A lysine on a strand of large ribosomal subunit protein uL23, flanked by a leucine and a proline, offers a binder both a positive charge and a long hydrocarbon stem. The site around it on this target includes hydrophobic side chains, a helical histidine and aspartate, and the loop at the C-terminus.

Target sequence: MVAIHKPAHDVILKPVVSEKSYAASDRGQYTFVVAPDANKVQIKQAIEEIFKVKVTNVNTLNRAGKKQRTRTGFGQRASQKRAIVTVAEGQTIDIFGN

The starting design is a helical minibinder of 81 residues: SSEIDEEIELLLENIEKLSPFALVFFLRRIIRHAMPYQKRRIRRLIRAIRRKLEREIKAGSKEAKKLYKELMALREKFENQ

Backbone model:
């Protein structure tokens, strides 16, 4: 039985836009929210396919969801899986415009 | 879903910071997972991205011309669902 391939746009969900993530881009590091079931190999392959770059490293981490007031009390948003992707020297990912 | 709402808002808030390529790429995901109640905000997002692309086309960007065609195809798919 052949495993179903997860397409790149289902692996890489959205960019993380913050002062910290923007500053990291100067070091060739880019931060994304990724599918919770994606592993480092899938993340590397997806980024290389989308952005046409060579990925030299992927670090993953889970971020706890924030508490949020709901109509019936406090709820908690689902946690996020994030990936910090490092690209080869001299390459950039086209995430932030000039 | 609340995830798609957050993604719509992320792109709307960061139109000028995010590259045209990133905007069109992540818009495709939003449209794929959109719920009916989100359609007005997605139309607003599509218009904002279109206006950015039009400015870059006037400035001579060939990439923006290609992305404009992709955006128009995405808009057509979106309006037909």
């Amino acid at each position: 039985m052949v495993a179903i391939h997860k397409p790149a746009h289902d692996v890489i969900l959205k960019p993380v836009v913050s002062e910290k993530s923007y500053a990291a881009s100067d070091r060739g590091q880019y931060t994304f929210v990724v599918a919770p079931d994606a592993n480092k190999v899938q993340i590397k392959q997806a980024i290389e396919e989308i952005f046409k770059v060579k990925v030299t490293n992927v670090n993953t981490l889970n971020r706890a969801g924030k508490k949020q007031r709901t109509r019936t009390g406090f709820g908690q948003r689902a946690s996020q899986k994030r990936a910090i992707v490092t690209v080869a020297e001299g390459q950039t990912i086209d995430i932030f415009g000039n | 879903s609340s995830e798609i709402d957050e993604e719509i808002e992320l792109l709307l808030e960061n139109i000028e910071k995010l590259s045209p390529f990133a905007l069109v790429f992540f818009l495709r995901r939003i449209i794929r997972h959109a719920m009916p109640y989100q359609k007005r905000r997605i139309r607003r997002l599509i218009r904002a991205i279109r206006r950015k692309l039009e400015r870059e086309i006037k400035a001579g960007s060939k990439e923006a011309k290609k992305l404009y065609k992709e955006l128009m195809a995405l808009r057509e798919k979106f309006e037909n669902q």

Each variant makes one swap in the parent, meaning the best binder so far, and is compared with it. All structures and outcomes here are computed from predictions of the interface, not measured.

The first swap is phenylalanine 21 to aspartate, in the binder's second helix, where the ring rests against target Ile50 and Phe51. The predicted effect is strongly negative. The aspartate cannot be placed reliably, but a charged group is probably a poor partner for this hydrophobic patch.

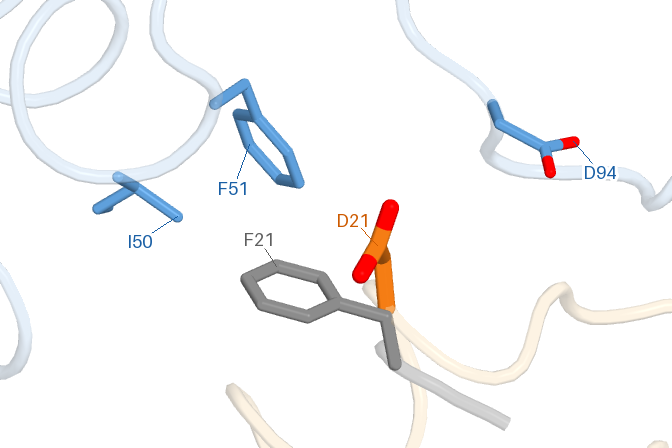
Phenylalanine 21 (gray) to aspartate (orange), with target Ile50, Phe51 and Asp94 in blue. These views use one predicted model apiece and draw its polar contacts as dashes; some don't hold up in repeat predictions, and the text doesn't count them.

Next door, alanine 22 to serine adds a hydroxyl to a methyl group that touches target Ile95. The modelled interaction gets weaker. Ser22 hydrogen bonds to the backbone of target Asp94 and Ile95, while binder Ser19 loses its bond to the Asp94 side chain. A small nonpolar contact may suit this spot better than rearranged hydrogen bonds.

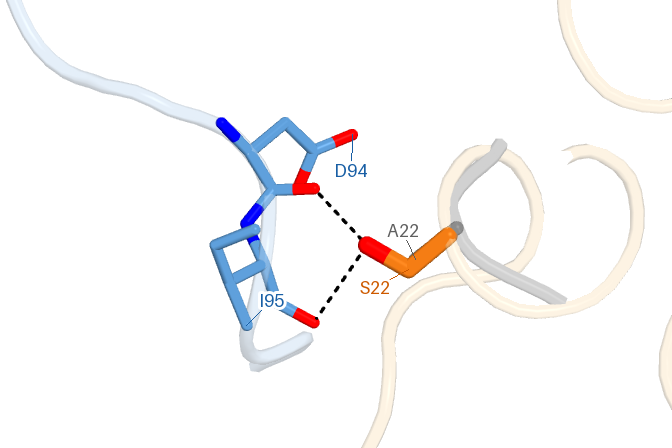
Alanine 22 to serine, beside target Asp94 and Ile95.

Further along the second helix, arginine 29 to tyrosine replaces a side chain lying against target Leu13. This variant is inferior by the score. The ring reaches target Leu13 and Lys14, but binder Glu6 loses its salt bridge to that lysine, and binder Leu10 leaves target Lys14 and Pro15. The rigid ring may unsettle its neighbors.

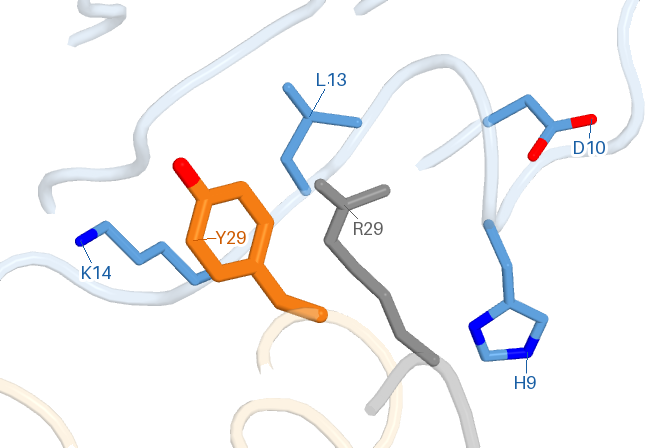
Arginine 29 to tyrosine, with target His9, Asp10, Leu13 and Lys14.

Isoleucine 8 to leucine alters a first-helix residue with no stable contact to the target. The calculation disfavors it. Leucine makes no lasting contact either, so the interface does not explain the result.

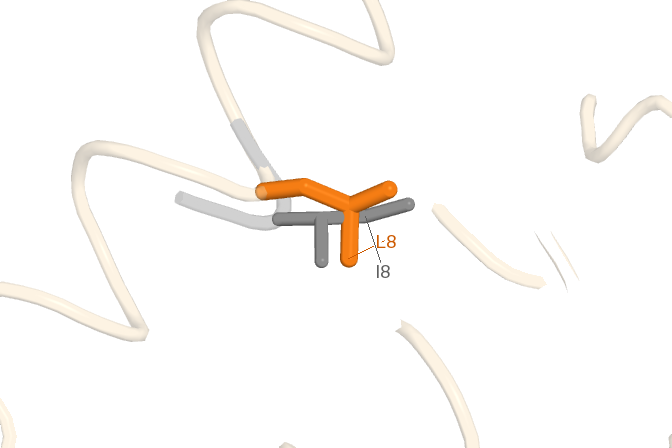
Isoleucine 8 to leucine, with no target residue near enough to show.

In the same helix, glutamate 6 to tryptophan replaces the acid that pairs with target Lys14. The swap is predicted to impair binding. Tryptophan only grazes target Lys14 and Gln68, and binder Leu10 slips off target Val17. Such loose contact seems a poor exchange for a salt bridge.

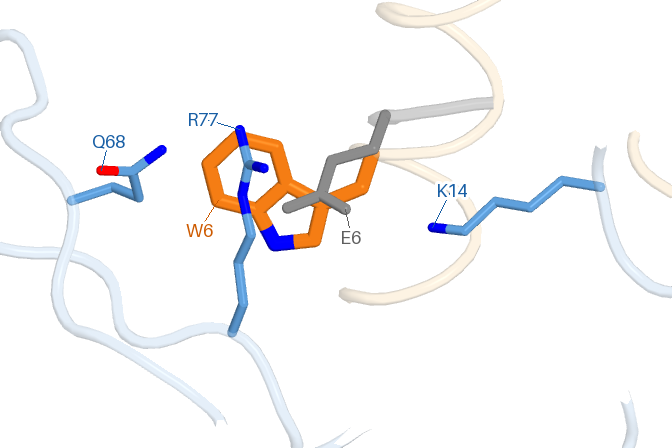
Glutamate 6 to tryptophan, near target Lys14, Gln68 and Arg77.

Alanine 22 to leucine enlarges the small side chain that sits on target Ile95. The modelled interaction becomes much weaker. Leucine touches target Phe51 as well as Ile95, but binder Ser19 again loses its bond to the side chain of target Asp94. Taken with the serine variant, this suggests a tight space where anything larger than alanine disturbs the fit against the target's loop.

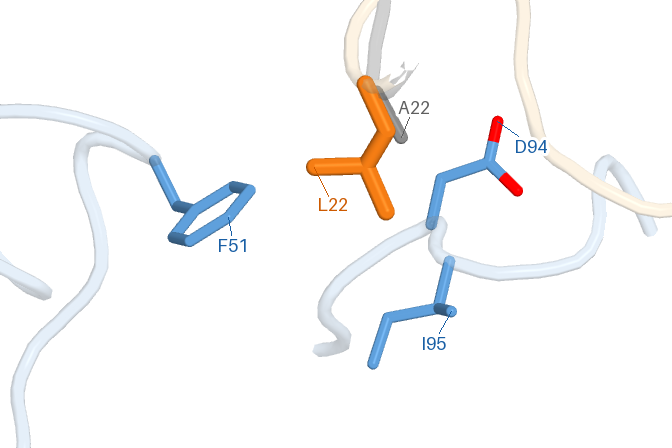
Alanine 22 to leucine, with target Phe51, Asp94 and Ile95.

Phenylalanine 26 to methionine changes a second-helix residue nestled among target Ile12, Leu13, Lys14, Pro15 and Phe32. By the score, the variant is far inferior. Methionine keeps only Pro15, and binder Glu6 and Leu10 both lose hold of target Lys14. A thin, flexible chain apparently cannot fill the space that the ring occupies.

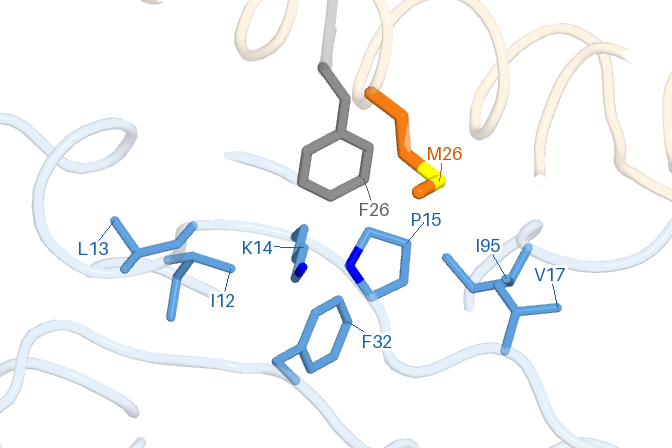
Phenylalanine 26 to methionine, among target residues including Ile12, Leu13, Lys14, Pro15 and Phe32.

In the fourth helix, glutamate 63 to lysine reverses a negative charge that lies close to target Asp94. This is predicted to improve binding, and the variant becomes the parent. Lys63 forms a salt bridge with Asp94, and binder Ser19 settles against target Ile95. Turning a repulsion into an attraction is the likely source of the gain.

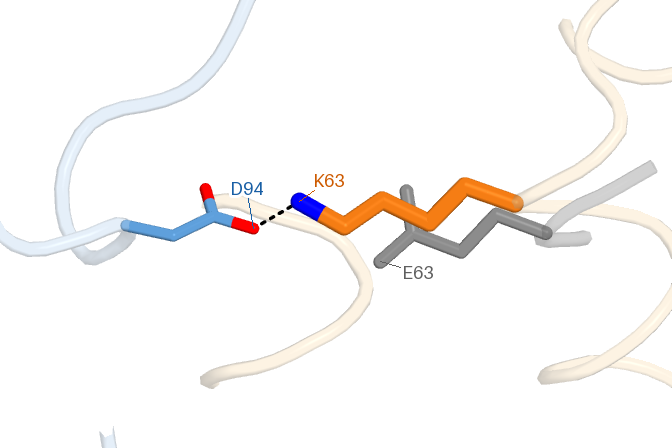
Glutamate 63 to lysine, opposite target Asp94.

Proline 20 to serine falls at the start of the second helix, where the proline has no regular partner on the target. The predicted effect is neutral, and the parent keeps proline. Serine finds no partner either, suggesting that the interface depends little on this side chain.

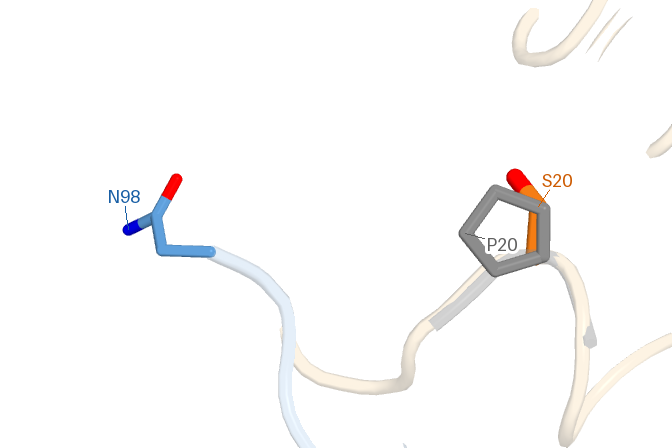
Proline 20 to serine, with target Asn98.

Arginine 28 to glycine removes a second-helix side chain that makes no consistent contact with the target. The calculation favors the swap, and it is carried forward. Glycine adds no contact itself, but neighboring binder Arg29 gains a hydrogen bond to the backbone of target His9. The benefit may be indirect, through a small adjustment of the helix.

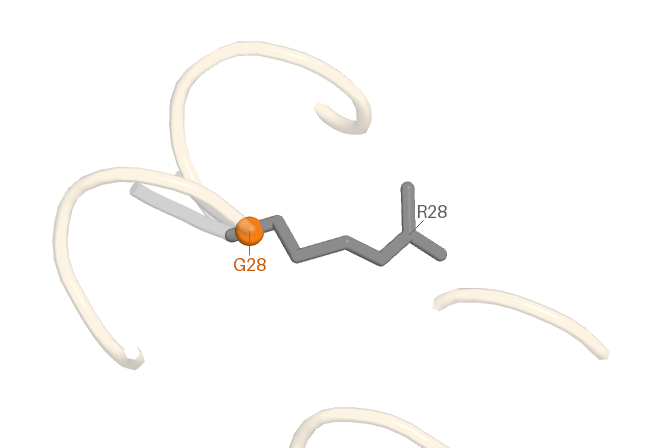
Arginine 28 to glycine, with no target residue in drawing range.

Back in the first helix, glutamate 7 to leucine replaces an acid that leans on target Lys14. The modelled interaction gets stronger, so Leu7 joins Gly28 and Lys63 in the parent. Leucine lies against the same lysine, while binder Arg29 loses some packing with target His9. A nonpolar side chain plausibly makes a better match for the lysine's hydrocarbon stem.

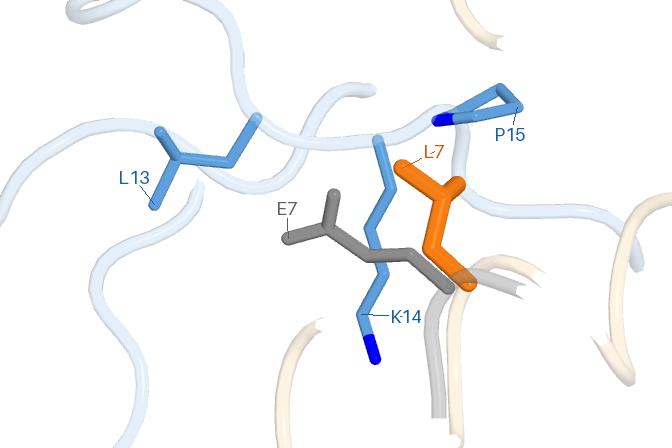
Glutamate 7 to leucine, alongside target Leu13, Lys14 and Pro15.

Glutamate 56 to lysine reverses a charge in the third helix, at a residue that just brushes target Asn98. Predicted binding is about the same, and the swap is not kept. Lysine rests on Asn98 and hydrogen bonds to its backbone, but that residue ends the target chain and may be too mobile to offer much.

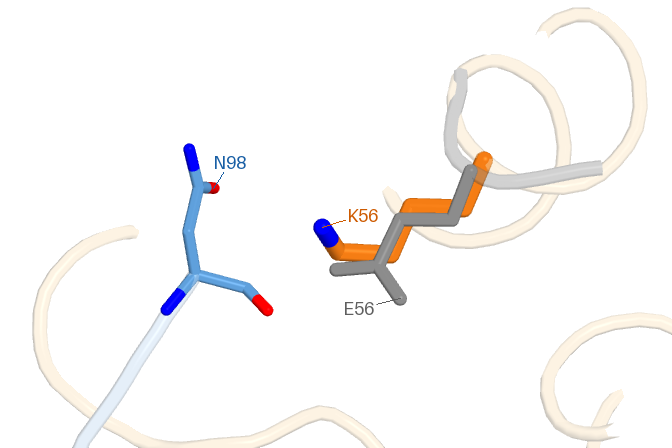
Glutamate 56 to lysine, next to target Asn98.

Asparagine 14 to valine makes a first-helix residue nonpolar where, in the parent, it touches target Val17. The score puts the variant roughly level with the parent, which stays. Valine keeps that contact, and changes elsewhere may cancel out: binder Leu18, Phe25 and Arg29 gain contacts, while binder Leu10 leaves target Val17 and binder Arg32 loses its hydrogen bond to target His9.

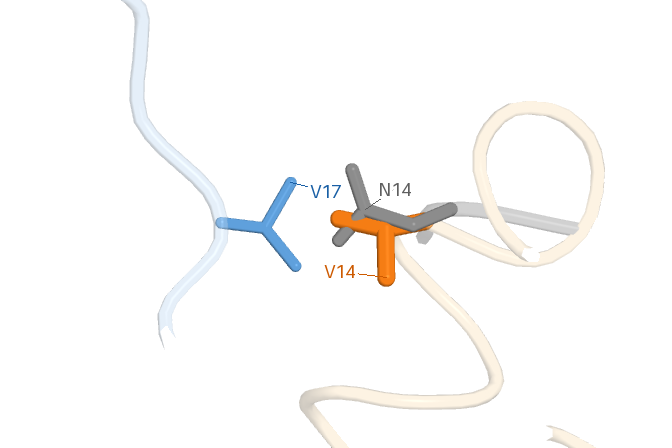
Asparagine 14 to valine, against target Val17.

Histidine 33 to arginine lengthens a second-helix residue in glancing contact with target Asp10. The calculation has no real preference, so histidine remains. Arginine forms a salt bridge with Asp10, but the parent's bridge between binder Glu6 and target Arg77 disappears, perhaps offsetting the gain.

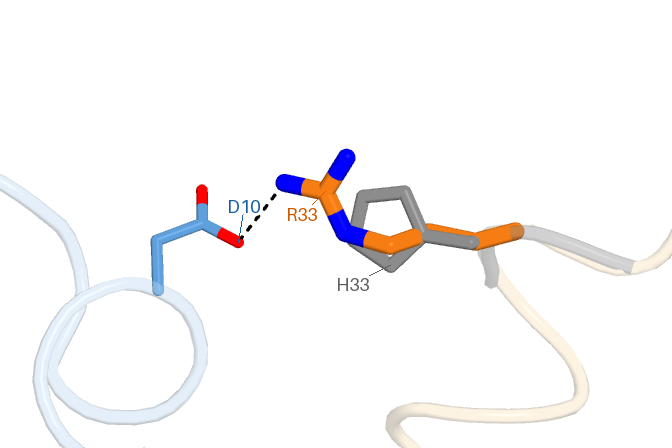
Histidine 33 to arginine, with target Asp10.

Phenylalanine 21 to glutamate puts an acid in place of the ring covering target Ile50 and Phe51. The predicted effect is negative. Glutamate gives up that packing and sits near the like charge of target Asp94, whose side chain loses its bond to binder Ser19. Both acids tried here point to a need for a hydrophobic group.

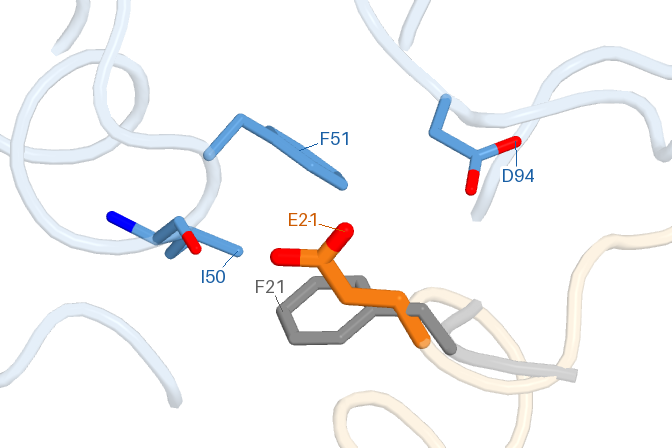
Phenylalanine 21 to glutamate, near target Ile50, Phe51 and Asp94.

Phenylalanine 26 to methionine is now tried in the updated parent, where the ring still meets target Ile12 through Pro15 and Phe32. It is predicted to impair binding severely. Methionine holds only Lys14 and Pro15. This time the neighboring binder residues lose no contacts, which suggests that the ring's own packing is what matters.

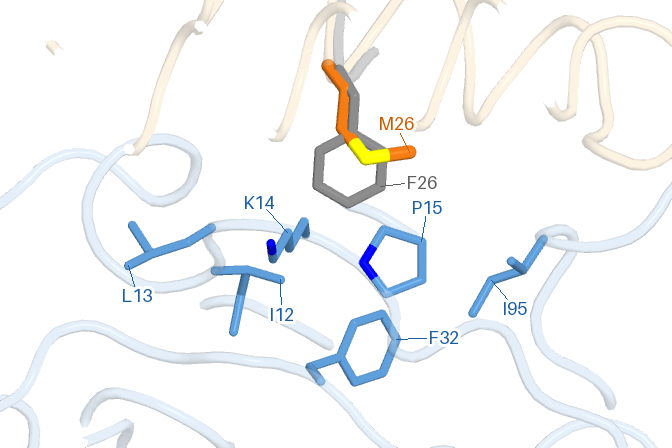
Phenylalanine 26 to methionine, with target Ile12, Leu13, Lys14, Pro15, Phe32 and Ile95.

Near the end of the first helix, glutamate 16 to tyrosine changes a residue that only skims target Gly97. The modelled interaction is essentially unchanged, and the parent stands. Tyrosine makes the same faint contact, so its ring probably has nothing to settle against.

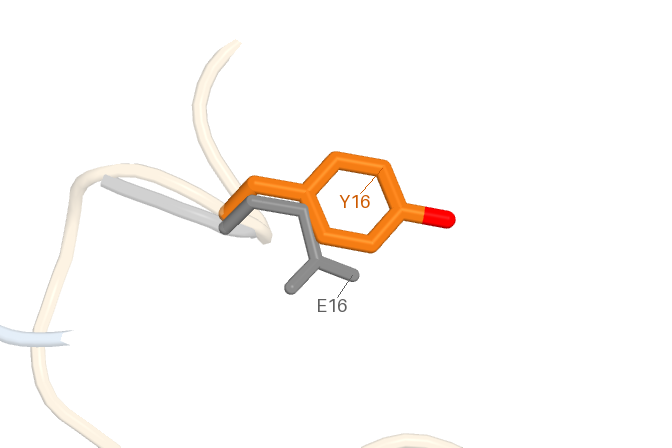
Glutamate 16 to tyrosine, with no target residue close enough to appear.

Arginine 29 to alanine trims a residue that lies along target Leu13 and hydrogen bonds to the backbone of target His9. The swap is disfavored by the calculation. Alanine keeps neither contact. Together with the tyrosine variant, this suggests that the position needs both reach and flexibility.

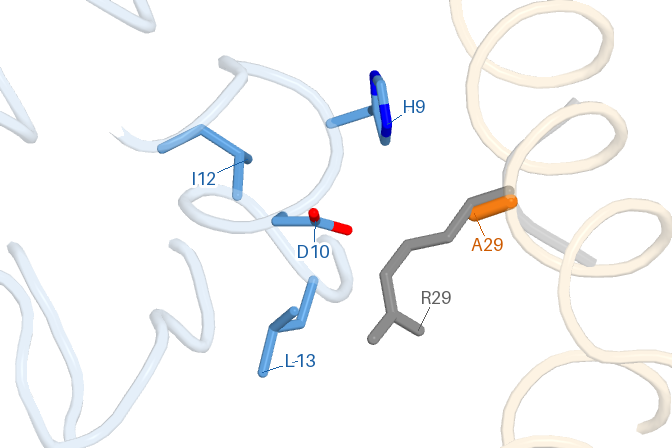
Arginine 29 to alanine, with target His9, Asp10, Ile12 and Leu13.

The best design overall combines glutamate 7 to leucine, arginine 28 to glycine and glutamate 63 to lysine. It is far superior to the start by the score, and its interface is predicted with confidence.

Final sequence: SSEIDELIELLLENIEKLSPFALVFFLGRIIRHAMPYQKRRIRRLIRAIRRKLEREIKAGSKKAKKLYKELMALREKFENQ

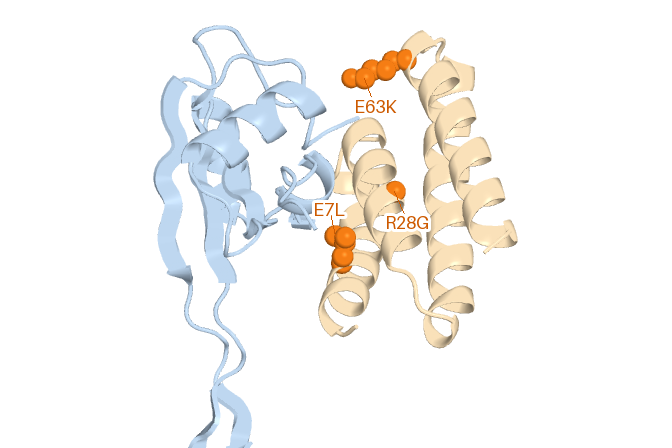
The final complex, with the target in pale blue, the binder in pale orange and the side chains that differ from the start as orange spheres.

Against this target, the predictions favor a hydrophobic face on the binder's second helix. It carries an aromatic ring at position 26 for target Ile12 through Pro15 and Phe32, another at 21 for target Ile50 and Phe51, and a small alanine at 22 against target Ile95. A long, flexible arginine at 29 extends this face to target Leu13 and His9, possibly helped by glycine at 28.

Around that core, the predictions favor matched chemistry. Binder Lys63 answers target Asp94, while target Lys14 takes both a charge partner, binder Glu6, and a nonpolar neighbor, binder Leu7. The swaps tried at binder positions 14, 16, 20, 33 and 56 make little predicted difference, even when they add a salt bridge or hydrogen bond. The choices to avoid in the binder, by these calculations, are acids at 21 or 63, serine or leucine at 22, methionine at 26, tyrosine or alanine at 29, tryptophan at 6 and leucine at 8.